Side-chain edits to a nanobody against a Pseudomonas DUF2188 protein

The target is a DUF2188 domain-containing protein from Pseudomonas.

Target sequence: MSNYHVVPVGLHWELHIEGSNEALIKADTRLEVVSQLSVFMKRKAGSVKIHTRDDRLEEQRLYTGIDPTGFDQ

Starting nanobody, numbered sequentially rather than by an antibody scheme: QVQLQESGGGLVQAGGSLRLSCAASGRISDFNTVGWYRQAPGKERELVATIFQSGSGEYADSVRGRFTIARDNAKNTVYLQMNSLNPEDTAVYYCNADKRNVISYDRYNYWGQGTQVTVSS

A model of the two together, with the target as the first chain:
Amino acid sequence: MSNYHVVPVGLHWELHIEGSNEALIKADTRLEVVSQLSVFMKRKAGSVKIHTRDDRLEEQRLYTGIDPTGFDQ
Amino acid sequence: QVQLQESGGGLVQAGGSLRLSCAASGRISDFNTVGWYRQAPGKERELVATIFQSGSGEYADSVRGRFTIARDNAKNTVYLQMNSLNPEDTAVYYCNADKRNVISYDRYNYWGQGTQVTVSS
């Protein structure tokens, strides 16, 4: 199970996986990154921790990786 | 613990230039970002320019084309070259260094004490 973070980076926002500083998603706003999560996490199991602008945990979303019978979407 | 010290501020006439320096007590290349913020009286602190670990820079729209950020790893120093200054650039400028531990995902964030830039008309 992988842990992901949506974090502010400079003047934009990025999705990272723990253990890497690579931007898996990069966008100008947090909403733009978050809006891409359902597609990005399709068939992936893990958690996504969404941070505030001042880098505190605001929300955590769990993804099961289970296609169409999943209840937790 | 990392300490950051800004220098290079002062009084300058509109249209002039200044170069700010941010010297770090630790290895500056270890940070994910090093950036410059500014705060004018009665306003919130705003990000002006950021240099990434790769060496690429990113700028606020209000300074794009006028300001350039650069890093000298050997001197553990980040510079902000400010050209074509106008009175709206008057503020205290702060250096900020930010690192995220990729394993624990803890954030380490350090600020300097600031240097005053005053642009007269």
């Amino acid at each position: 199970m992988s842990n992901y973070h949506v974090v502010p980076v400079g003047l934009h926002w990025e999705l990272h996986i723990e253990g890497s500083n690579e931007a898996l998603i990069k966008a100008d706003t947090r909403l733009e990154v978050v809006s891409q999560l359902s597609v990005f996490m399709k068939r992936k199991a893990g958690s996504v921790k969404i941070h505030t602008r001042d880098d505190r945990l605001e929300e955590q979303r769990l993804y099961t990786g289970i296609d169409p019978t999943g209840f937790d979407q | 613990q990392v300490q950051l010290q800004e220098s290079g501020g002062g009084l300058v006439q509109a249209g002039g230039s200044l170069r700010l320096s941010c010297a770090a007590s630790g290895r500056i290349s270890d940070f994910n970002t090093v950036g410059w913020y500014r705060q004018a009286p009665g306003k919130e602190r705003e990000l002006v320019a950021t240099i990434f670990q790769s060496g690429s820079g990113e700028y606020a729209d209000s300074v794009r084309g006028r300001f350039t950020i650069a890093r000298d790893n050997a001197k553990n120093t980040v510079y902000l070259q400010m050209n074509s200054l106008n009175p709206e650039d008057t503020a205290v400028y702060y250096c900020n260094a930010d690192k995220r531990n990729v394993i624990s995902y803890d954030r380490y964030n350090y600020w300097g004490q600031g240097t005053q830039v005053t642009v007269s008309s």

All structures and changes in binding described here are computational predictions, and none has been measured.

The first mutant carries Y105E in CDR3. The starting design has no reliable placement on the target, so the tyrosine's partners are unknown. Relative to this incumbent, predicted binding deteriorates. The mutant cannot be placed either, leaving no contacts to explain the cost of trading a ring for a carboxylate, and the tyrosine stays.

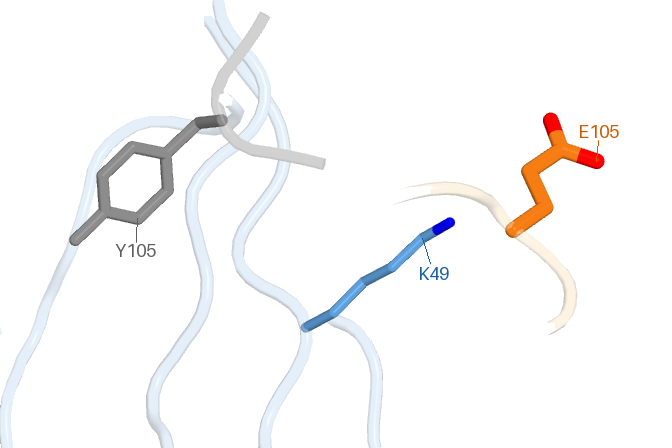
Y105E near target K49, with the old binder laid onto the new pose; the old side chain is gray, the new one orange and the target blue. Only one of the repeated predictions is pictured each time, with dashes for its possible hydrogen bonds; a bond that most other predictions lack is treated as absent in the text.

V102F replaces a CDR3 valine whose partners are likewise unknown. The modelled hold on the target becomes tighter, and this mutant becomes the incumbent. A defined pose emerges, in which F102 rests against target V7 and H16, while its backbone hydrogen-bonds to target N21 and to the backbone of target G19. The larger ring plausibly reaches the target's strands and steadies CDR3 beside the adjoining loop.

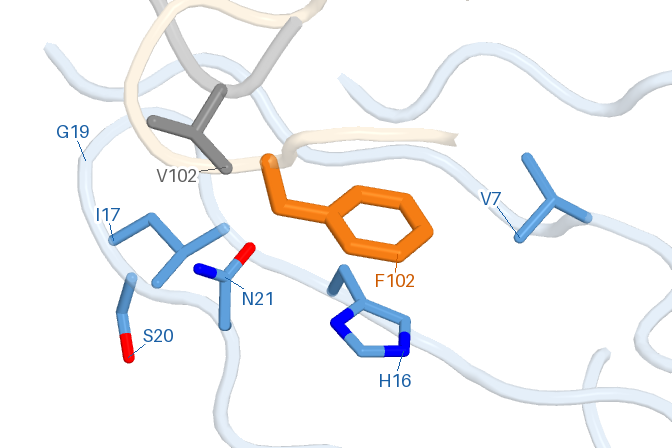
V102F with target V7, H16, I17, G19, S20 and N21.

F102Y/I103D/R107G alters that phenylalanine and two other CDR3 residues: I103, which lies against target G19, S20 and N21, and R107, which forms a salt bridge with target D55. The combination is likely a setback and is discarded. The pose becomes uncertain. An added hydroxyl, a carboxylate in place of a nonpolar contact and a lost charge pair could each contribute.

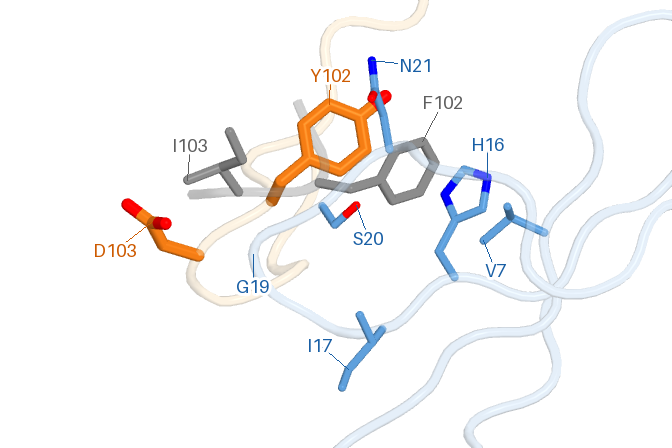
F102Y/I103D with target V7, H16, I17, G19, S20 and N21.

I103Q changes only the isoleucine lying along the target's G19 to N21 loop. Adding it should make binding weaker, by the model's estimate, so the incumbent stands. No dependable pose remains, which suggests that nonpolar contact with this loop helps to seat the binder at this stage.

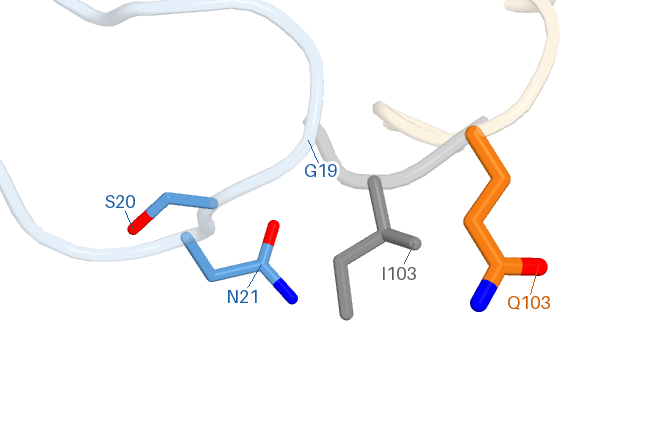
I103Q laid onto the earlier design's pose, with target G19, S20 and N21.

F52L/E58Q/N101T reaches into CDR2, where F52 covers target V9, G10 and H12, and E58 lies against target L11, hydrogen-bonding to its backbone and to target H12. In CDR3, N101 only grazes target N21. The mutant is predicted to be far inferior to the incumbent and is dropped. Its placement is unresolved; losing the ring or the charged hydrogen-bond acceptor may matter, but the edits cannot be separated here.

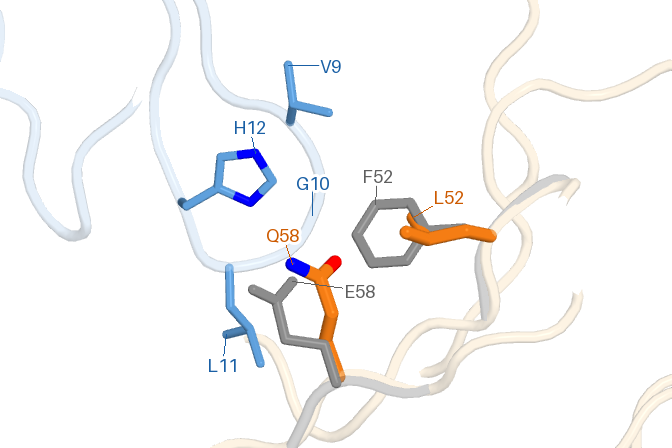
F52L/E58Q laid onto the earlier design's pose, with target V9, G10, L11 and H12.

Y108T shrinks a CDR3 tyrosine that has no lasting contact with the target. Relative to the incumbent, computed binding persists essentially unchanged. The threonine also finds no partner, so the ring seems dispensable, but the edit is not carried forward.

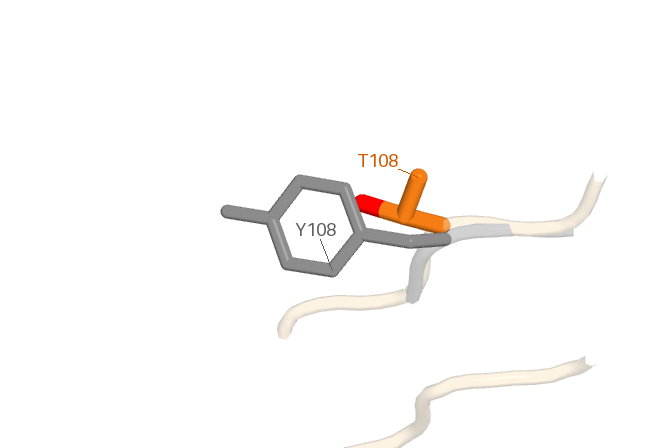
Y108T, with no target residue near enough to draw.

I103K puts a positive charge in place of the isoleucine against target G19, S20 and N21. The predicted hold is looser, and the isoleucine stays. As with glutamine, the binder loses its defined pose, consistent with a flexible polar side chain being a poor substitute for that packing in this background.

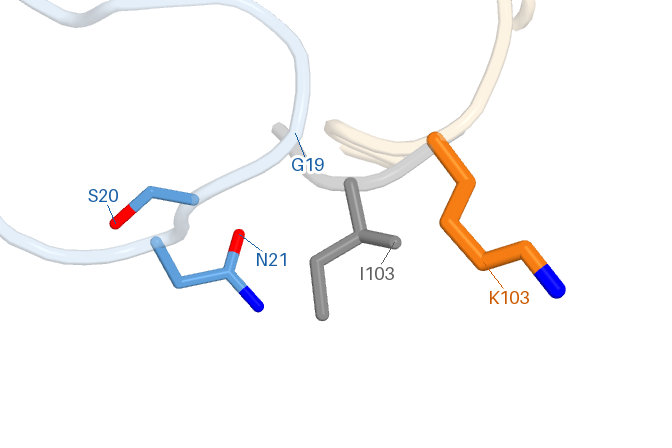
I103K laid onto the earlier design's pose, with target G19, S20 and N21.

I103Q/S104T/Y105F changes the same isoleucine, the adjacent serine, which has no stable partner, and Y105, which touches and hydrogen-bonds to target H5. The set is likely an improvement and becomes the incumbent. F105 now lies against target H5, V7, H16 and E18, Q103 just brushes target E18 and G19, and T104 remains unengaged. Binder F102 gains target S20 but loses its contact with V7 and its hydrogen bond to N21, and binder R107 loses its salt bridge. Since I103Q alone is unfavorable, its companions apparently compensate, perhaps through the broader packing of F105, although neither is tested alone.

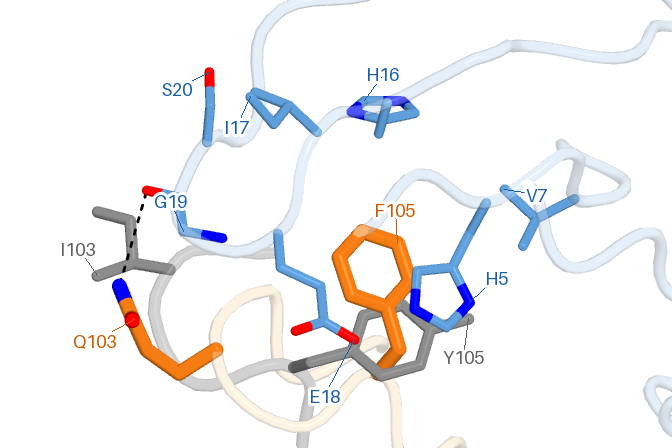
I103Q/Y105F with target H5, V7, H16, I17, E18, G19 and S20.

T33S removes a methyl group from a CDR1 residue in marginal contact with target V9. The edit is expected to make binding tighter and is kept. S33 has no persistent partner, and binder T50 ceases to touch target G10. These losses do not explain the gain; a smaller side chain may let nearby residues settle more comfortably.

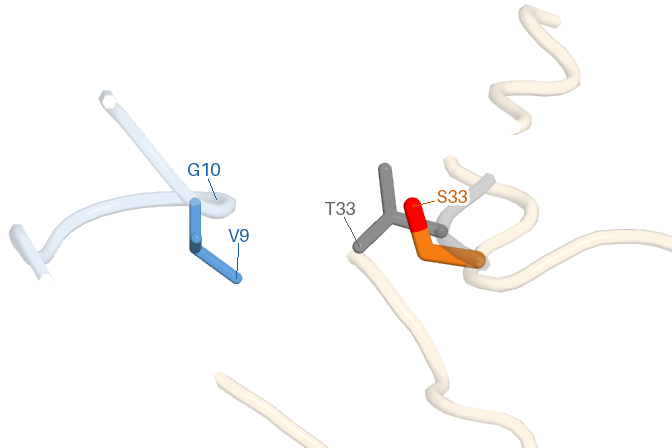
T33S with target V9 and G10.

N101D adds a negative charge at a CDR3 position that now has no regular contact with the target. In predicted binding the mutant is inferior to the incumbent, and it is set aside. The aspartate is equally unengaged, so the contacts offer no explanation.

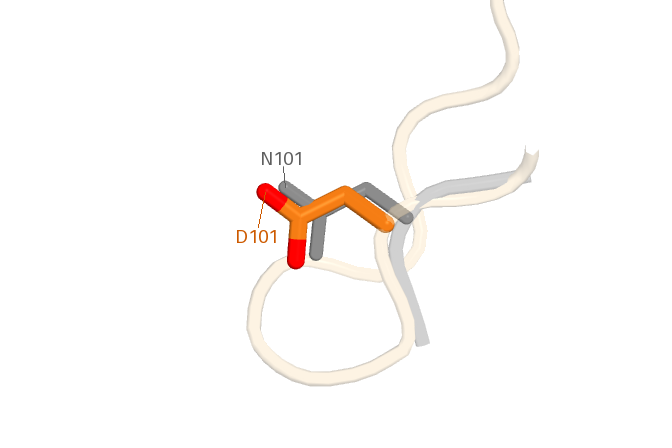
N101D, with no target residue near enough to draw.

F52L, now made alone, replaces the CDR2 ring resting on target V9. Modelled binding deteriorates relative to the incumbent, which keeps its phenylalanine. L52 only skims target V9, G10 and H12, although binder T50 regains target G10. Leucine preserves hydrophobic character, so the patch seems to call for the reach and flat face of a ring.

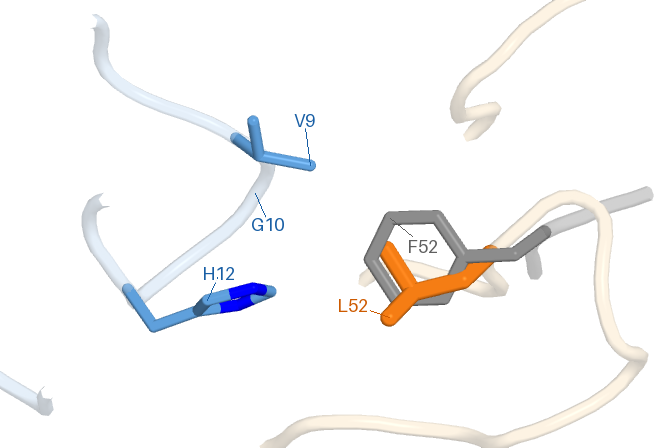
F52L with target V9, G10 and H12.

S29T/F102T/F105Y combines an edit at a CDR1 serine lacking stable contacts with edits at two CDR3 rings. F102 touches target H16, S20 and N21 and bonds to the G19 backbone, while F105 touches target H5, H16 and E18. The computed hold is far looser, and the set is rejected. T29 finds no partner, and T102 keeps the backbone bond and meets target G19 and S20, but no longer H16 or N21. Y105 retains its neighbors, adding target V7 and a hydrogen bond to H16. Loss of the ring at 102 is a plausible cause, though a cost of burying the tyrosine hydroxyl cannot be excluded.

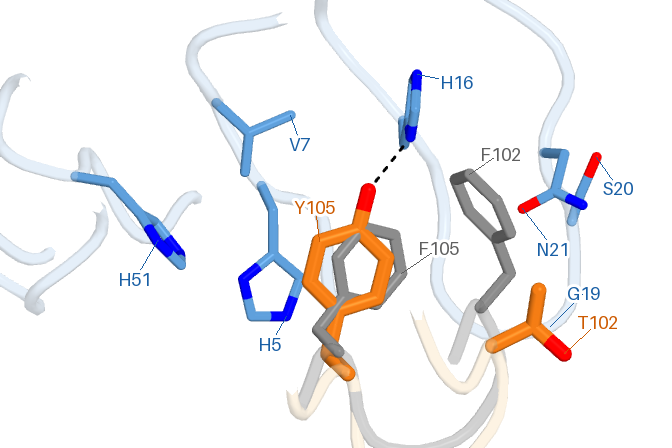
F102T/F105Y with target H5, V7, H16, G19, S20, N21 and H51.

E58K reverses the charge of the CDR2 glutamate that hydrogen-bonds to the target's L11 backbone and H12. It is likely a major setback and is not retained. The model can no longer place the binder with confidence. Lysine's ammonium group cannot accept hydrogen bonds, which is probably what this target loop requires.

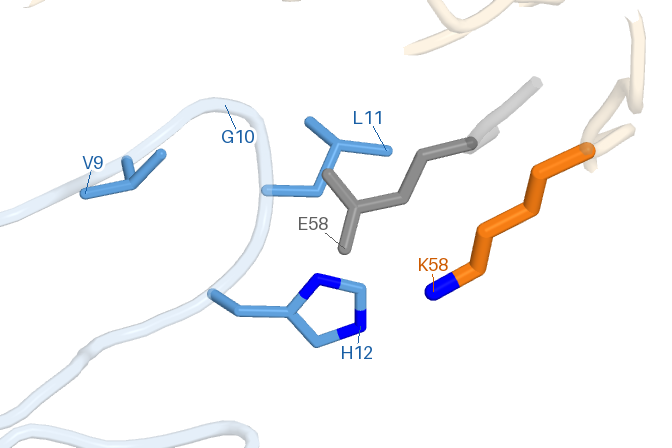
E58K with target V9, G10, L11 and H12.

F105W enlarges the CDR3 ring lying against target H5, H16 and E18. The edit is expected to make binding much weaker, so phenylalanine remains. No clear pose survives. The bulkier indole may not fit among these side chains, implying that aromatic character alone is insufficient.

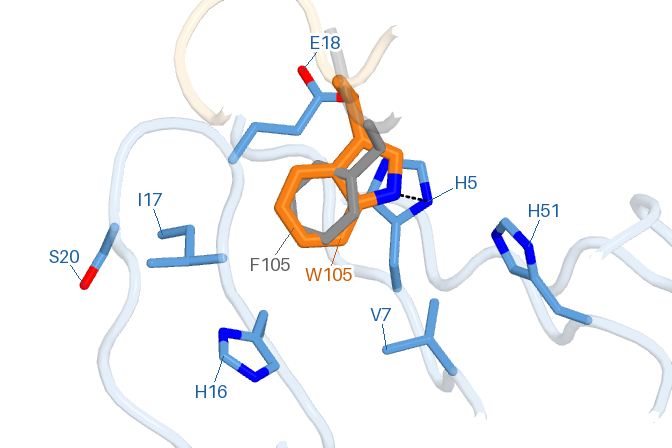
F105W with target H5, V7, H16, I17, E18, S20 and H51.

E58I/F102L/F105A replaces the glutamate bonded to target L11 and H12 along with both rings that meet target H16. The model rates its binding far inferior to the incumbent's, and it is discarded. The pose is undetermined, as might follow from stripping hydrogen bonds from CDR2 and aromatic surface from CDR3 at once, but no single edit can be blamed.

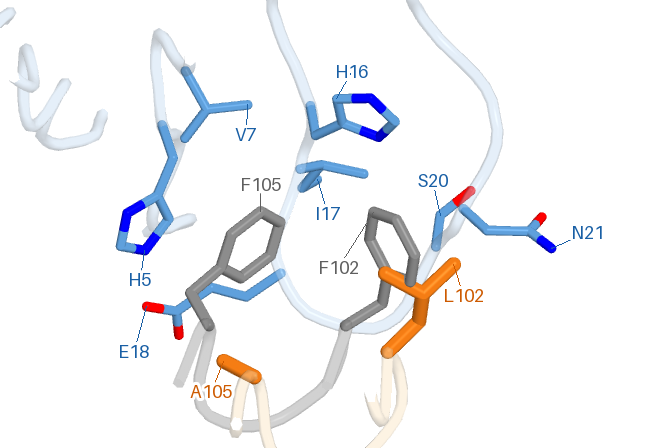
F102L/F105A laid onto the earlier design's pose, with target H5, V7, H16, I17, E18, S20 and N21.

E58M exchanges the glutamate at target L11 and H12 for an uncharged side chain of similar length. Relative to the incumbent, predicted binding deteriorates sharply, and the glutamate stays. The binder has no settled position. Methionine could in principle still lie against target L11, so the carboxylate's hydrogen bonds appear to be the important contribution.

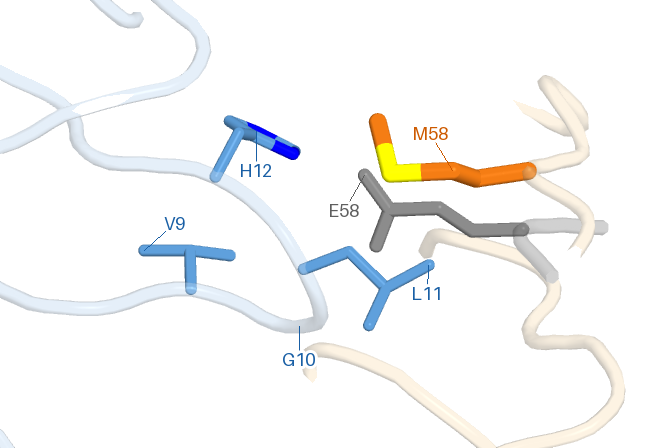
E58M with target V9, G10, L11 and H12.

E58M/F102L/F105H repeats that edit and also replaces the rings beside the target's G19 to N21 loop and its H5, H16 and E18 patch. The modelled hold is far looser, leaving the incumbent in place. Again there is no trustworthy pose. Because E58M alone produces a large loss, little can be inferred about leucine at 102 or histidine at 105.

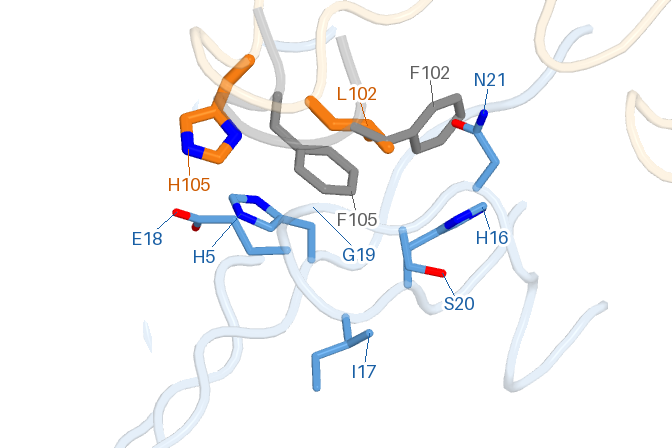
F102L/F105H with target H5, H16, I17, E18, G19, S20 and N21.

D98V replaces an aspartate at the base of CDR3 that has no sustained contact with the target. It is likely an improvement and passes into the incumbent. V98 has no target partner either, but the salt bridge between binder R107 and target D55 returns. The effect is presumably indirect, through the shape of CDR3 or the removal of a negative charge near its arginines.

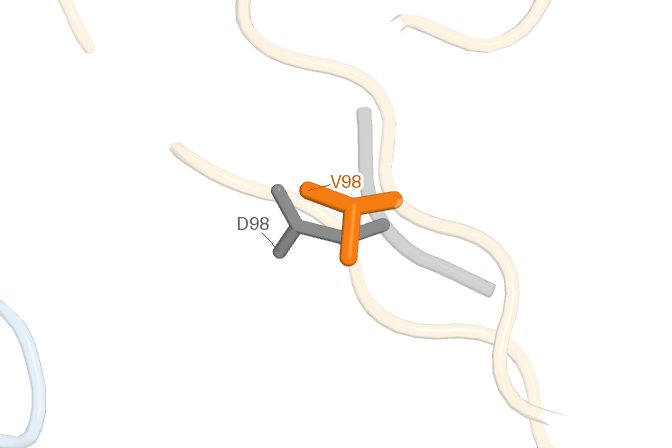
D98V, with no target residue near enough to draw.

N32D/N109D converts asparagines in CDR1 and CDR3, neither in consistent contact with the target, to aspartates. The pair is expected to make binding tighter and is adopted. Neither aspartate engages the target, while binder F102 loses target H16 and binder R107 again loses its salt bridge. The contacts do not account for the gain, and neither edit can be credited individually.

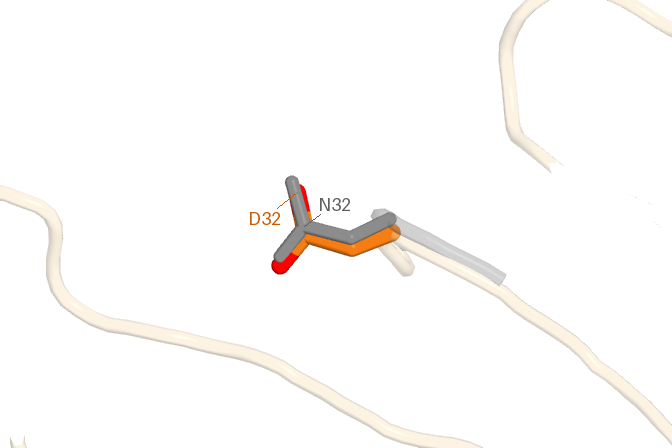
N32D, with no target residue near enough to draw.

The best design overall is this last incumbent, N32D/T33S/D98V/V102F/I103Q/S104T/Y105F/N109D. It is predicted to bind far better than the starting nanobody, through a confidently modelled interface.

Final sequence: QVQLQESGGGLVQAGGSLRLSCAASGRISDFDSVGWYRQAPGKERELVATIFQSGSGEYADSVRGRFTIARDNAKNTVYLQMNSLNPEDTAVYYCNAVKRNFQTFDRYDYWGQGTQVTVSS

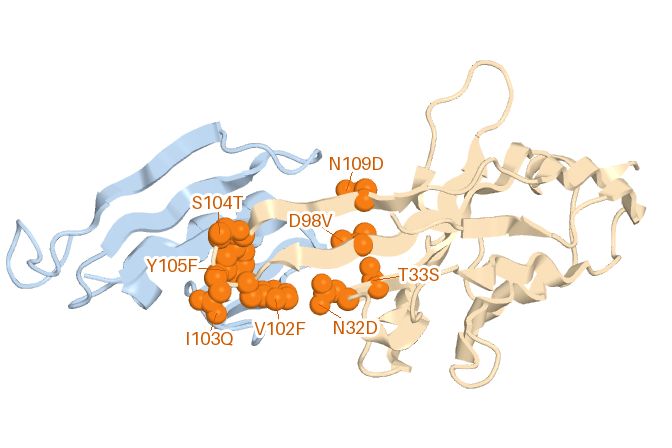
The final complex, with the target pale blue, the binder pale orange and side chains that differ from the start as orange spheres.

The predictions favor a binder that engages two neighboring patches of the target. At the first, target V9 to H12, they call for glutamate at binder position 58, which lies against target L11 and H12 and hydrogen-bonds to both. Lysine and methionine each bring a large predicted loss there. Position 52 does better with phenylalanine than leucine over target V9 and H12, and framework L47, never varied, adds contact with target G10 and L11.

At the second patch, they favor phenylalanine at binder positions 102 and 105. F102 pairs its backbone with target G19 and lies along S20 and N21; it outperforms valine, while other replacements appear only in combinations. F105 covers target H5, H16 and E18, where tryptophan seems too large. Nearby, binder R100, also never varied, touches target V7 and forms a salt bridge with target D55. Binder R107 touches D55 too, but its salt bridge comes and goes among improving designs and appears dispensable.

Outside the direct contacts, the predictions favor S33, V98 and the D32/D109 pair in the binder, for reasons that remain uncertain. They argue against removing the carboxylate at 58 or the rings at 52 and 102, against aspartate at 101, and against glutamate or tryptophan at 105. A polar residue introduced alone at 103 is also disfavored, and glutamine enters an improved design there only together with S104T/Y105F.